Mutations in an antibody Fv designed against a Listeria DsrE family protein

Target, a DsrE family protein from Listeria: MNILLHINDAERFPMLRSNIKNLTKAEFDGTITVVANGGAVKKYYEEDERKFLEAFAERVEFIACCNSLAANHLYAEDLPPMIEIVPNGILEVVERQAEGYGYIKV

Starting Fv, with each chain numbered sequentially: VH: QVQLVESGGGVVQPGRSLRLSCAASGFTTSYYRMHWVRQAPGKGLEWVAVIRFNGSGKYYTDSVKGRFTISRDNSKNTLYLQMNTLRAEDTAVYYCARAPRGLGLFFTGAIDVWGKGTTVTVSS VL: DIQMTQSPSSLSASVGDRVTITCRASQSVDFFLNWYQQKPGKAPKLLIYAASYLQSGVPSRFSGSGSGTDFTLTISSLQPEDFATYYCQQVYSRKQTFGGGTKVEIK

Co-folded model of the target and the binder:
């Protein structure tokens, strides 16, 4: 089973962390994919989130929307190495749902 | 320094299988999109497949979907293309290709490093 | 799928000529459009990314323009080493597509 966690708001990042930690504690054996849009993409650049991102880099696919990075004047070169970028985060969400991903709005 | 070297091409009959390998050096493949792009004799470039970070996102052109599988072994820094049920129209030079996630404010999707290619010929 | 139509399919030109190649997408690809050069028997080489940005090491006589559906690659003064085939590529969709190519030949 494949899960897509969609986060738009930076203030919801603690909930995202909790969701991911709880899924791994429950021994969920499917894929976990995060798509960050809007202001949530800023959290990928924050030093205090770096340890979390590194700890889950191999378990979780972390994705940033290019349009959201551009709107926040955030550079691709400054992202932690595990963060992937897609042209359009909404399109990525739609395509993942068409592939049968379980959608969870964070 | 940055280099991609393909291997595993050859001449095979229709319906057979081949596995292509691409050894990467000078960079770590785990944080790049890796592609296979092919070119039939005398024809243009055709994108075949991509594997995203962590191997969870694998996408294929329609003509190979269900027959080809892209994979990556990060411990060996190597990309693979498993080609099953080969057809005459799969005859081509196959390029291994690297795309960085972006530069500046842009997702580029641009292939900045290409291998030299390996030739697959499917004929009876 | 997004189809990329490249024109002309071939052209003949002399050293020093200004060369213009066009690429049209069947639907908007925004600025997610790249240009490649390929010489016979060689792998392609990236020239332009994001429609208009010059890849490192590429001579400034190459330029790209356009957005949405219509894109242009220009070589301001053709050099002997520029005789090659040129491809556009859209990377907006996950199923990426190349144009059919434009062969630039010596006159």
């Amino acid at each position: 089973m494949n899960i897509l966690l969609h986060i738009n708001d930076a203030e919801r990042f603690p909930m995202l962390r909790s969701n991911i930690k709880n899924l791994t504690k429950a021994e969920f054996d499917g894929t976990i994919t995060v798509v960050a849009n809007g202001g949530a993409v800023k959290k990928y650049y924050e030093e205090d989130e770096r340890k979390f991102l590194e700890a889950f880099a191999e378990r979780v696919e972390f994705i940033a929307c290019c349009n959201s990075l551009a709107a926040n004047h955030l550079y691709a070169e400054d992202l932690p190495p595990m963060i992937e970028i897609v042209p359009n985060g909404i399109l990525e969400v739609v395509e993942r749902q068409a592939e049968g991903y379980g959608y969870i709005k964070v | 320094q940055v280099q991609l070297v393909e291997s595993g091409g050859g001449v095979v009959q229709p319906g057979r299988s081949l596995r292509l390998s691409c050894a990467a050096s000078g960079f770590t493949t785990s944080y790049y999109r890796m592609h296979w792009v092919r070119q039939a004799p005398g024809k243009g470039l055709e994108w075949v497949a991509v594997i995203r970070f962590n191997g969870s996102g694998k996408y294929y052109t329609d003509s190979v979907k269900g027959r080809f599988t892209i994979s990556r072994d990060n411990s060996k820094n190597t990309l693979y293309l498993q080609m099953n049920t080969l057809r005459a129209e799969d005859t081509a030079v196959y390029y291994c290709a690297r795309a960085p996630r972006g530069l500046g404010l842009f997702f580029t999707g641009a292939i900045d490093v290409w291998g030299k290619g390996t030739t697959v010929t499917v004929s009876s | 799928d997004i189809q990329m139509t490249q024109s002309p399919s071939s052209l003949s030109a002399s050293v020093g000529d200004r060369v213009t190649i066009t690429c049209r997408a069947s639907q908007s690809v925004d600025f997610f459009l790249n240009w490649y050069q390929q010489k016979p028997g060689k792998a392609p080489k990236l020239l332009i990314y994001a429609a208009s940005y010059l890849q490192s090491g590429v001579p400034s006589r190459f330029s790209g323009s356009g957005s949405g559906t219509d894109f242009t690659l220009t070589i301001s003064s053709l050099q002997p080493e520029d005789f090659a085939t040129y491809y556009c590529q859209q990377v907006y969709s996950r199923k990426q597509t190349f144009g059919g190519g434009t062969k630039v030949e010596i006159k």

Every structure and outcome below is computed, and none is measured.

1. The mutation is F to L at heavy position 107, where the ring rests against target C66, I85 and P87. It is predicted to make binding weaker than in the starting design, which remains the incumbent. Leucine finds no lasting contact, and heavy G104 loses its hydrogen bonds to target A76 and E77. The ring probably both fills this nonpolar patch and steadies CDR-H3.

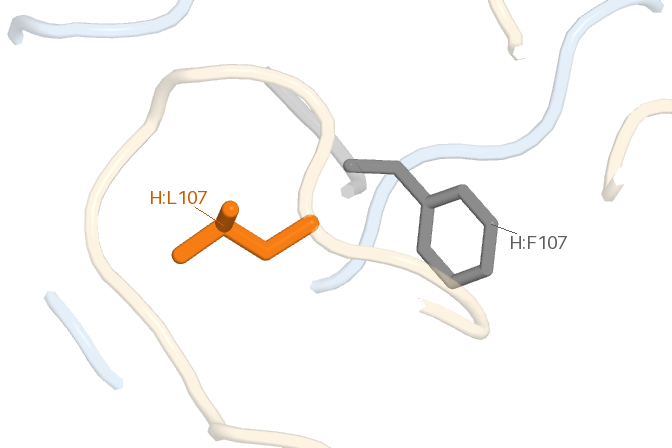
F to L at heavy 107, with the old binder overlaid on the new pose; old side chains are gray, new ones orange and target residues blue, though none is near enough to draw here. Only one of the repeated predictions is pictured each time, with dashes for its possible hydrogen bonds; the text goes by what most predictions agree on, which may be fewer bonds.

2. R to D at heavy position 52 replaces an arginine that forms salt bridges with target E84 and E92. The predicted direction for binding is steeply downward. The variant cannot be placed reliably on the target, plausibly because aspartate repels both glutamates.

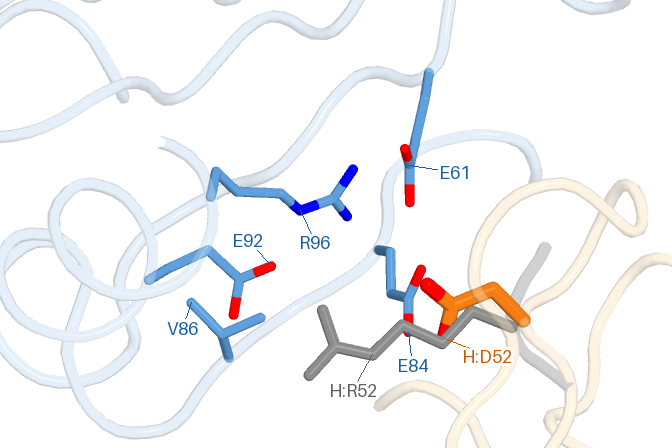
R to D at heavy 52, overlaid on the earlier pose, with target E61, E84, E92 and R96.

3. This variant combines R to Y at heavy position 33, F to S at heavy 53 and R to Y at light 94. The old residues respectively contact target E84 and I85, M82 through E84, and E95 and E99. The variant roughly keeps its predicted affinity and is not adopted. In a different pose, both new heavy residues only graze the target, while light Y94 hydrogen-bonds to target E92. The rearrangement may offset the lost salt bridges.

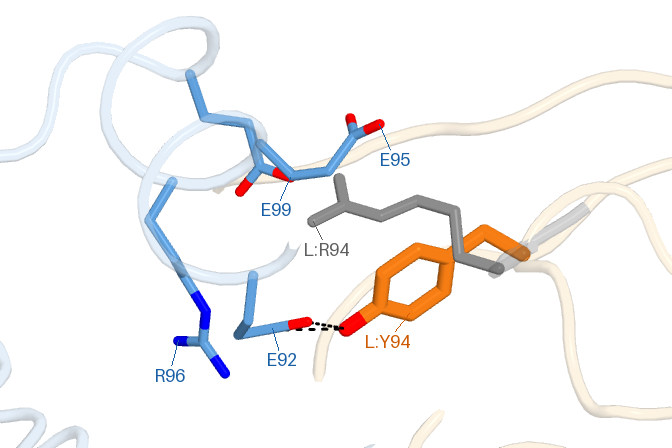
R to Y at light 94, with target E92, E95, R96 and E99.

4. F to G at light position 32 removes a ring lying against target C66 and P87. The modeled complex suggests little change in binding, and the incumbent stays. Glycine makes no persistent contact, so this ring appears dispensable.

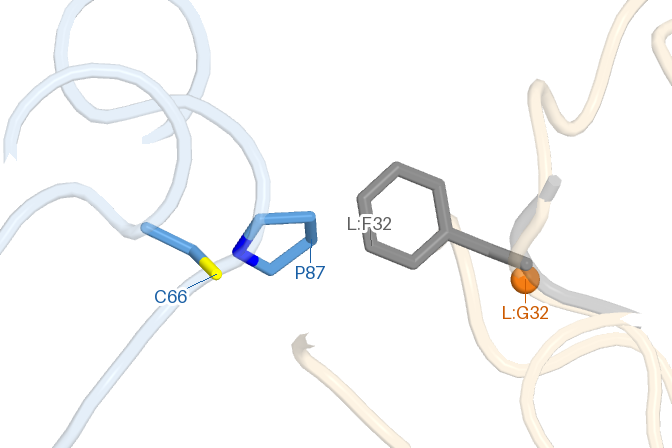
F to G at light 32, with target C66 and P87.

5. F to I at heavy position 107 replaces the ring on target C66, I85 and P87. With the incumbent as the baseline, it lowers predicted affinity. Isoleucine only brushes target I85, and heavy R101 loses its packing there. Like leucine, it seems too small to cover the patch.

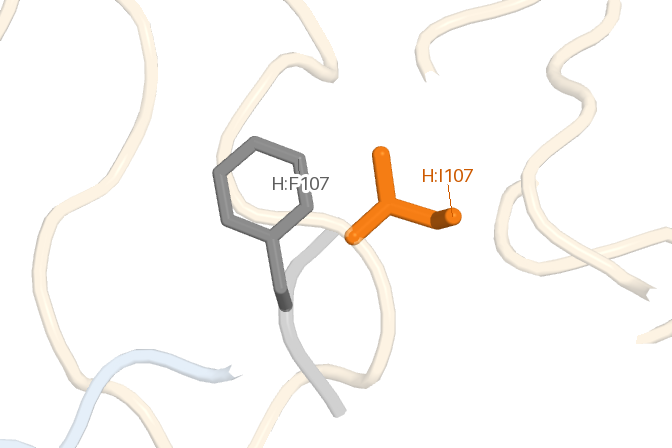
F to I at heavy 107, with the old binder overlaid on the new pose and no target residue near enough to draw.

6. R to A at heavy position 33 accompanies F to W at heavy 106 and F to Y at light 32. The arginine bonds to target E84 and the I85 backbone, heavy F106 skims target C66, and light F32 covers target C66 and P87. Together the mutations make predicted binding much weaker. Alanine loses contact, tryptophan grazes target A76 and E77, and tyrosine retains only P87. Losing the arginine's bonds may contribute, but the three effects cannot be separated.

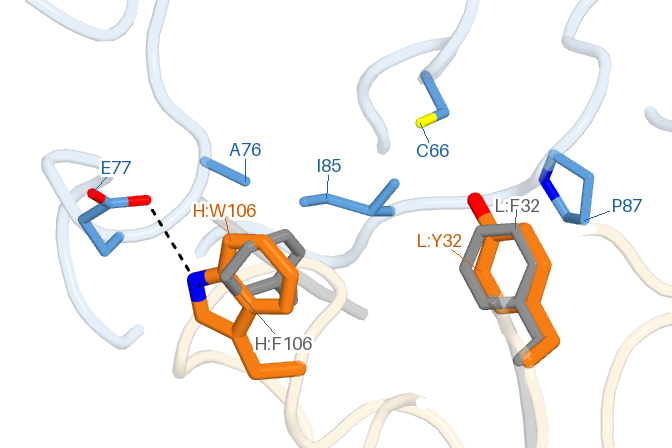
F to Y at light 32 and F to W at heavy 106, with the old binder overlaid on the new pose and target C66, A76, E77, I85 and P87.

7. R to Y at heavy position 33, now alone, replaces the partner of target E84 and the I85 backbone. Predicted binding moves in no clear direction, and the incumbent stays. The pose shifts, tyrosine hydrogen-bonds to target E61 and E84, and heavy R52 gains a salt bridge to target E61. These contacts apparently compensate for the lost charge.

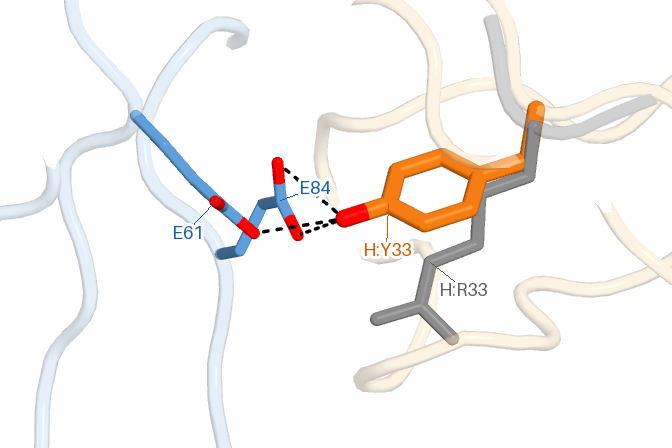
R to Y at heavy 33, with the old binder overlaid on the new pose and target E61 and E84.

8. The mutations are R to H at heavy position 33, N to R at heavy 54 and R to M at light 94. The old residues respectively bond to target E84 and I85, the A57 and V60 backbone, and E95 and E99. This variant loses much of its predicted affinity. No dependable pose emerges; removing two salt-bridging arginines may matter, although variant 3 tolerates tyrosines at both sites.

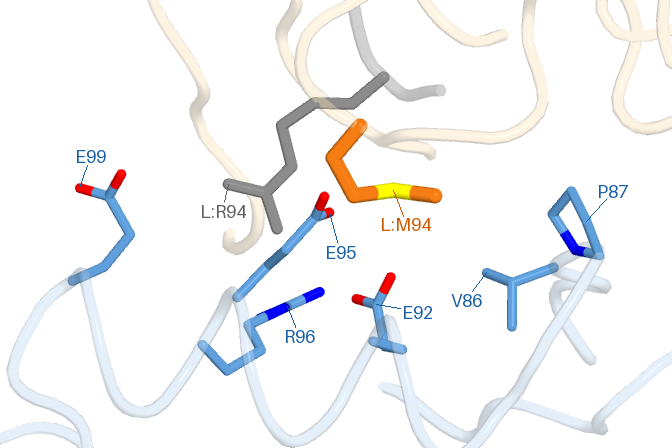
R to M at light 94, with target E92, E95, R96 and E99.

9. G to W at heavy position 104 enlarges a residue whose backbone hydrogen-bonds to target A76 and E77. The modeled complex suggests that this loosens binding relative to the incumbent. Tryptophan keeps the first bond but trades the second for packing, and heavy L105 leaves target H73. The bulk probably distorts the loop.

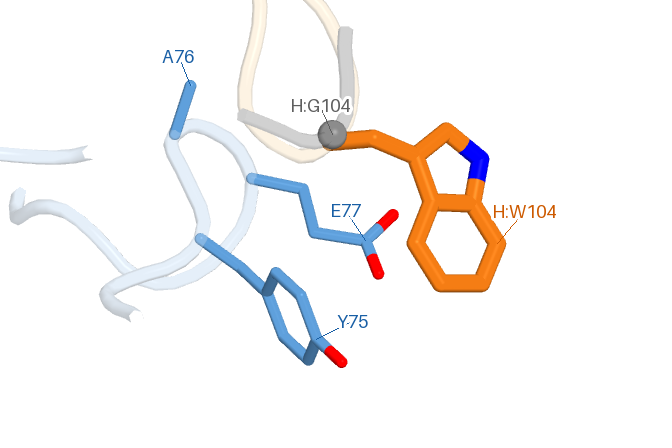
G to W at heavy 104, with target Y75, A76 and E77.

10. G to T at heavy position 57 adds a side chain where glycine has no stable contact. Against the incumbent, it raises predicted affinity and is carried forward. Threonine hydrogen-bonds to target E61 and R96 and leans on the latter, while heavy Y59 now engages target E99. The gain likely comes from this wider polar network along CDR-H2.

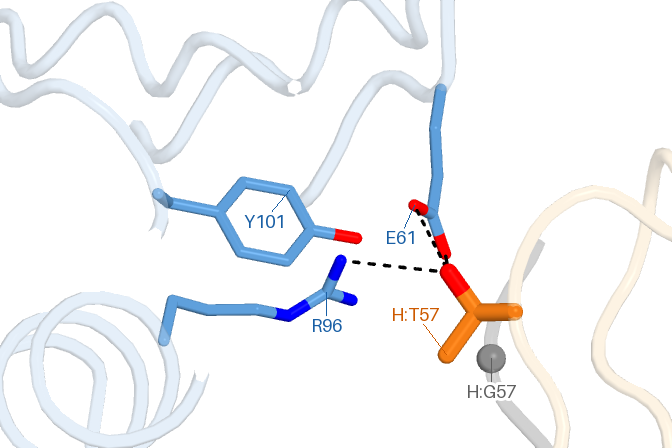
G to T at heavy 57, with target E61, R96 and Y101.

11. R to K at light position 94 replaces an arginine that now lies against target E95 and forms a salt bridge with E99. It makes predicted binding essentially no different and is not kept. Lysine preserves the bridge, so the arginine's extra packing seems to add little.

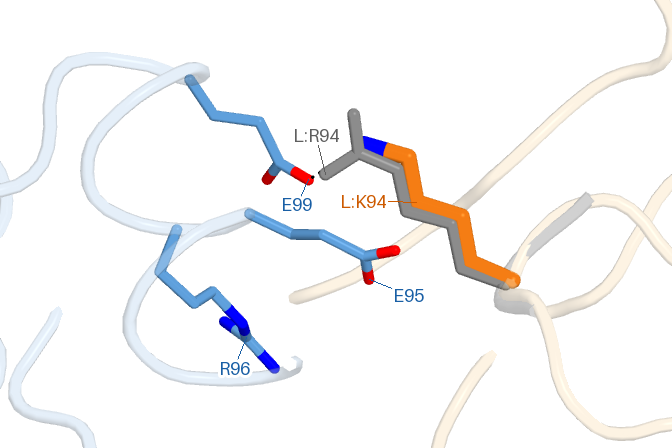
R to K at light 94, with target E95, R96 and E99.

12. Y to F at heavy position 59 removes the hydroxyl from a residue that hydrogen-bonds to and rests on target E99. The predicted direction for binding is downward. Phenylalanine settles against target R96 instead, and heavy T57 loses its hydrogen bond to that arginine. The hydroxyl probably helps organize the network.

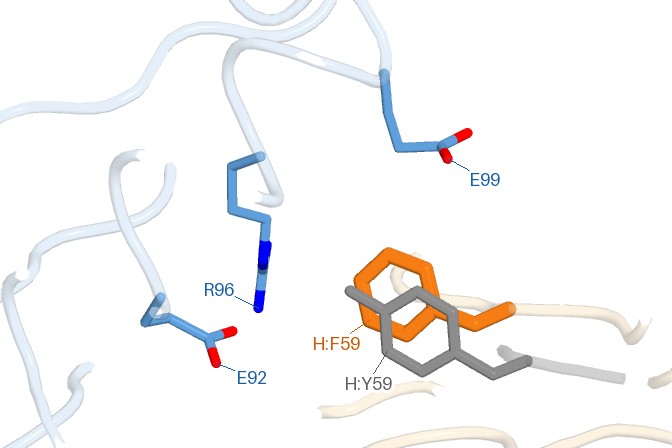
Y to F at heavy 59, with target E92, R96 and E99.

13. F to L at heavy position 53 replaces a ring that now sits against target E84. The variant gains predicted affinity and becomes the incumbent. Leucine keeps the packing and adds a hydrogen bond from its backbone to target E84. Heavy N54 gains bonds to the target backbone at A57 and E58, although heavy R52 loses its bridge to target E84. The smaller side chain may let the loop seat more closely.

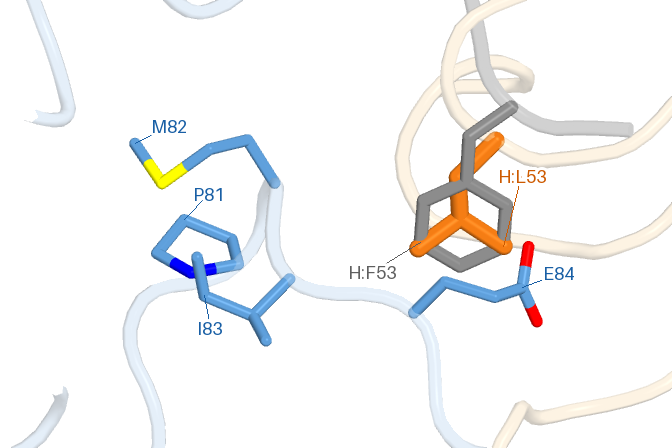
F to L at heavy 53, with target P81, M82, I83 and E84.

14. L to A at heavy position 53 joins S to H at heavy 56 and R to K at light 94. The leucine contacts target E84, the serine skims T31 and E61, and the arginine pairs with E95 and E99. The modeled complex suggests far looser binding than the incumbent's. Alanine and histidine scarcely reach the target, and heavy N54 loses its bonds to the target backbone, while lysine bridges target E92 and E99. Since lysine alone is neutral in variant 11, the heavy mutations are the likelier cause.

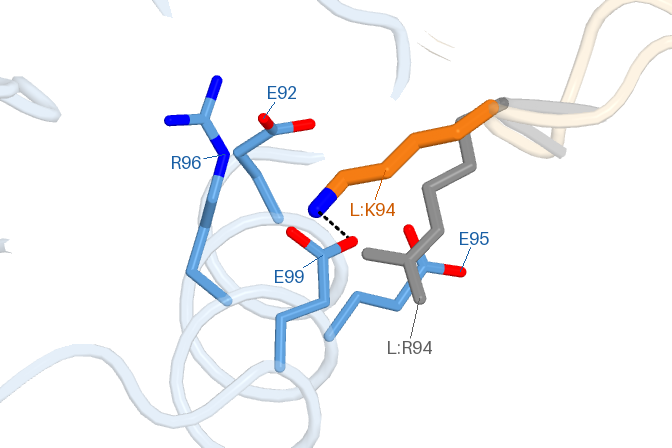
R to K at light 94, with target E92, E95, R96 and E99.

15. G to K at heavy position 102 lengthens a residue in marginal contact with target A76. With the incumbent as the baseline, it lowers predicted affinity. Lysine lies against target A76 and E77, but heavy G104 loses its hydrogen bonds to both. The added packing apparently cannot repay that loss.

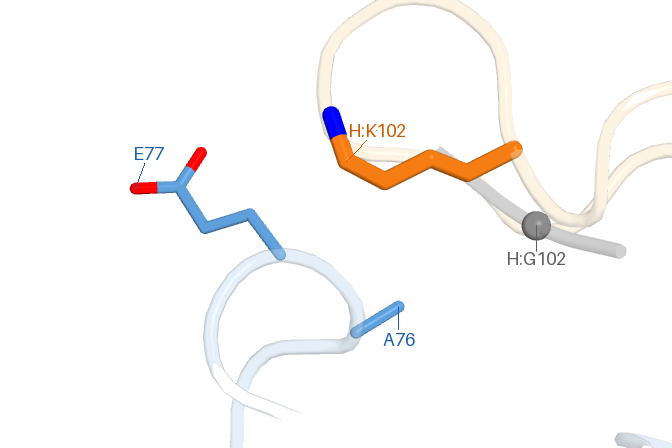
G to K at heavy 102, with target A76 and E77.

16. R to Y at heavy position 101 replaces an arginine that hydrogen-bonds to the target backbone at A76, L79, P80 and I83. It makes predicted binding much weaker. Tyrosine bonds to the target backbone at I83 and E84, and heavy G104 and L105 both lose contacts. A single hydroxyl probably cannot replace arginine's spread of donors along this target loop.

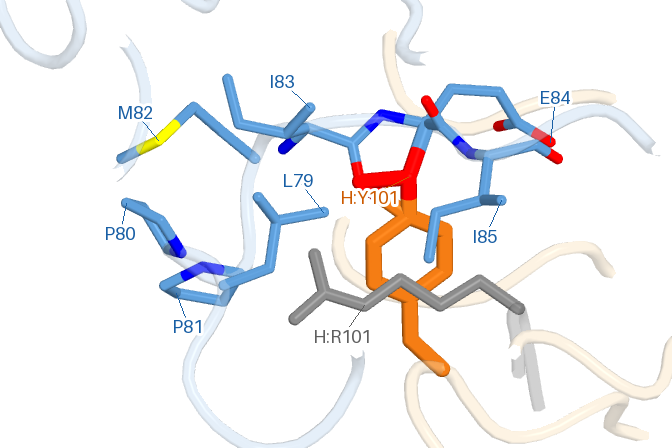
R to Y at heavy 101, with target L79 through I85.

17. This variant carries S to N at heavy position 56, L to S at heavy 103 and R to S at light 94. The old serine brushes target T31 and E61, the leucine skims A76 and E77, and the arginine forms salt bridges with E95 and E99. The predicted direction for binding is upward, and all three are kept. Both new heavy residues remain peripheral, light S94 hydrogen-bonds to target E95, and heavy L105 regains target L74. Yet the salt bridges and heavy N54's bonds to the target backbone disappear, so the contacts do not readily explain the gain, and no single mutation can be credited.

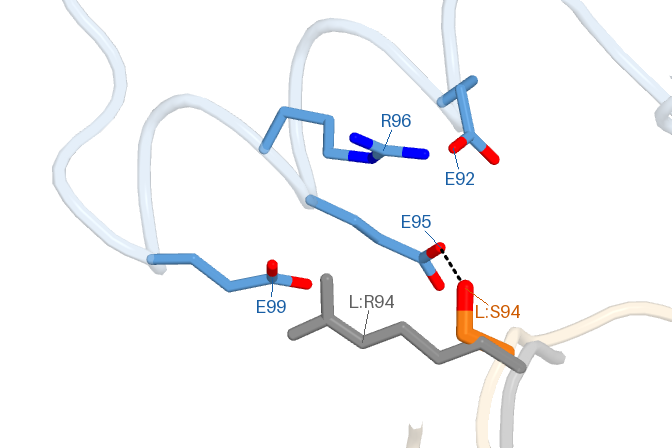
R to S at light 94, with target E92, E95, R96 and E99.

The best design overall carries heavy L53, N56, T57 and S103 with light S94. Its interface is modeled with confidence, and its predicted binding is far stronger than that of the start.

Final Fv: VH: QVQLVESGGGVVQPGRSLRLSCAASGFTTSYYRMHWVRQAPGKGLEWVAVIRLNGNTKYYTDSVKGRFTISRDNSKNTLYLQMNTLRAEDTAVYYCARAPRGSGLFFTGAIDVWGKGTTVTVSS VL: DIQMTQSPSSLSASVGDRVTITCRASQSVDFFLNWYQQKPGKAPKLLIYAASYLQSGVPSRFSGSGSGTDFTLTISSLQPEDFATYYCQQVYSSKQTFGGGTKVEIK

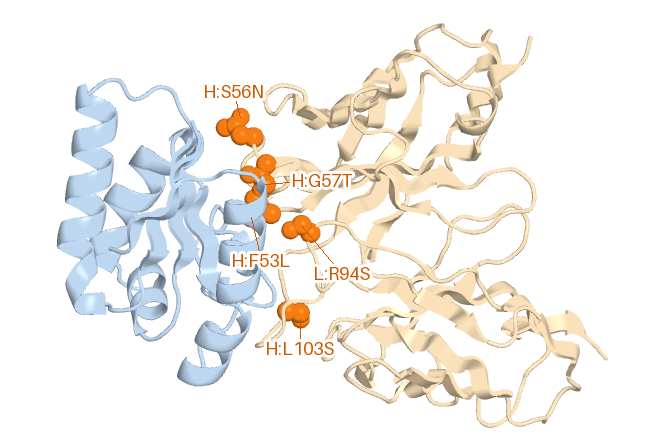
The final complex, with the target pale blue, the binder pale orange and side chains that differ from the start as orange spheres.

The predictions favor a heavy CDR-H3 with arginine at 101 to grip the target backbone, phenylalanine at 107 to cover target C66, I85 and P87, and glycines at 102 and 104 beside target A76 and E77. In heavy CDR-H2 they favor arginine at 52 near target E84 and E92, leucine at 53 against target E84, and the hydroxyl-bearing T57 and Y59 facing target E61, R96 and E99. Heavy L105 and light Y92 supply further packing but are untested.

Light 32 needs no ring, light 94 needs no positive charge in the final combination, and heavy 33 accepts arginine or tyrosine. The predictions argue against an acid at heavy 52, tyrosine at heavy 101, smaller aliphatic residues at heavy 107, bulk at heavy 102 or 104, and loss of the hydroxyl at heavy 59.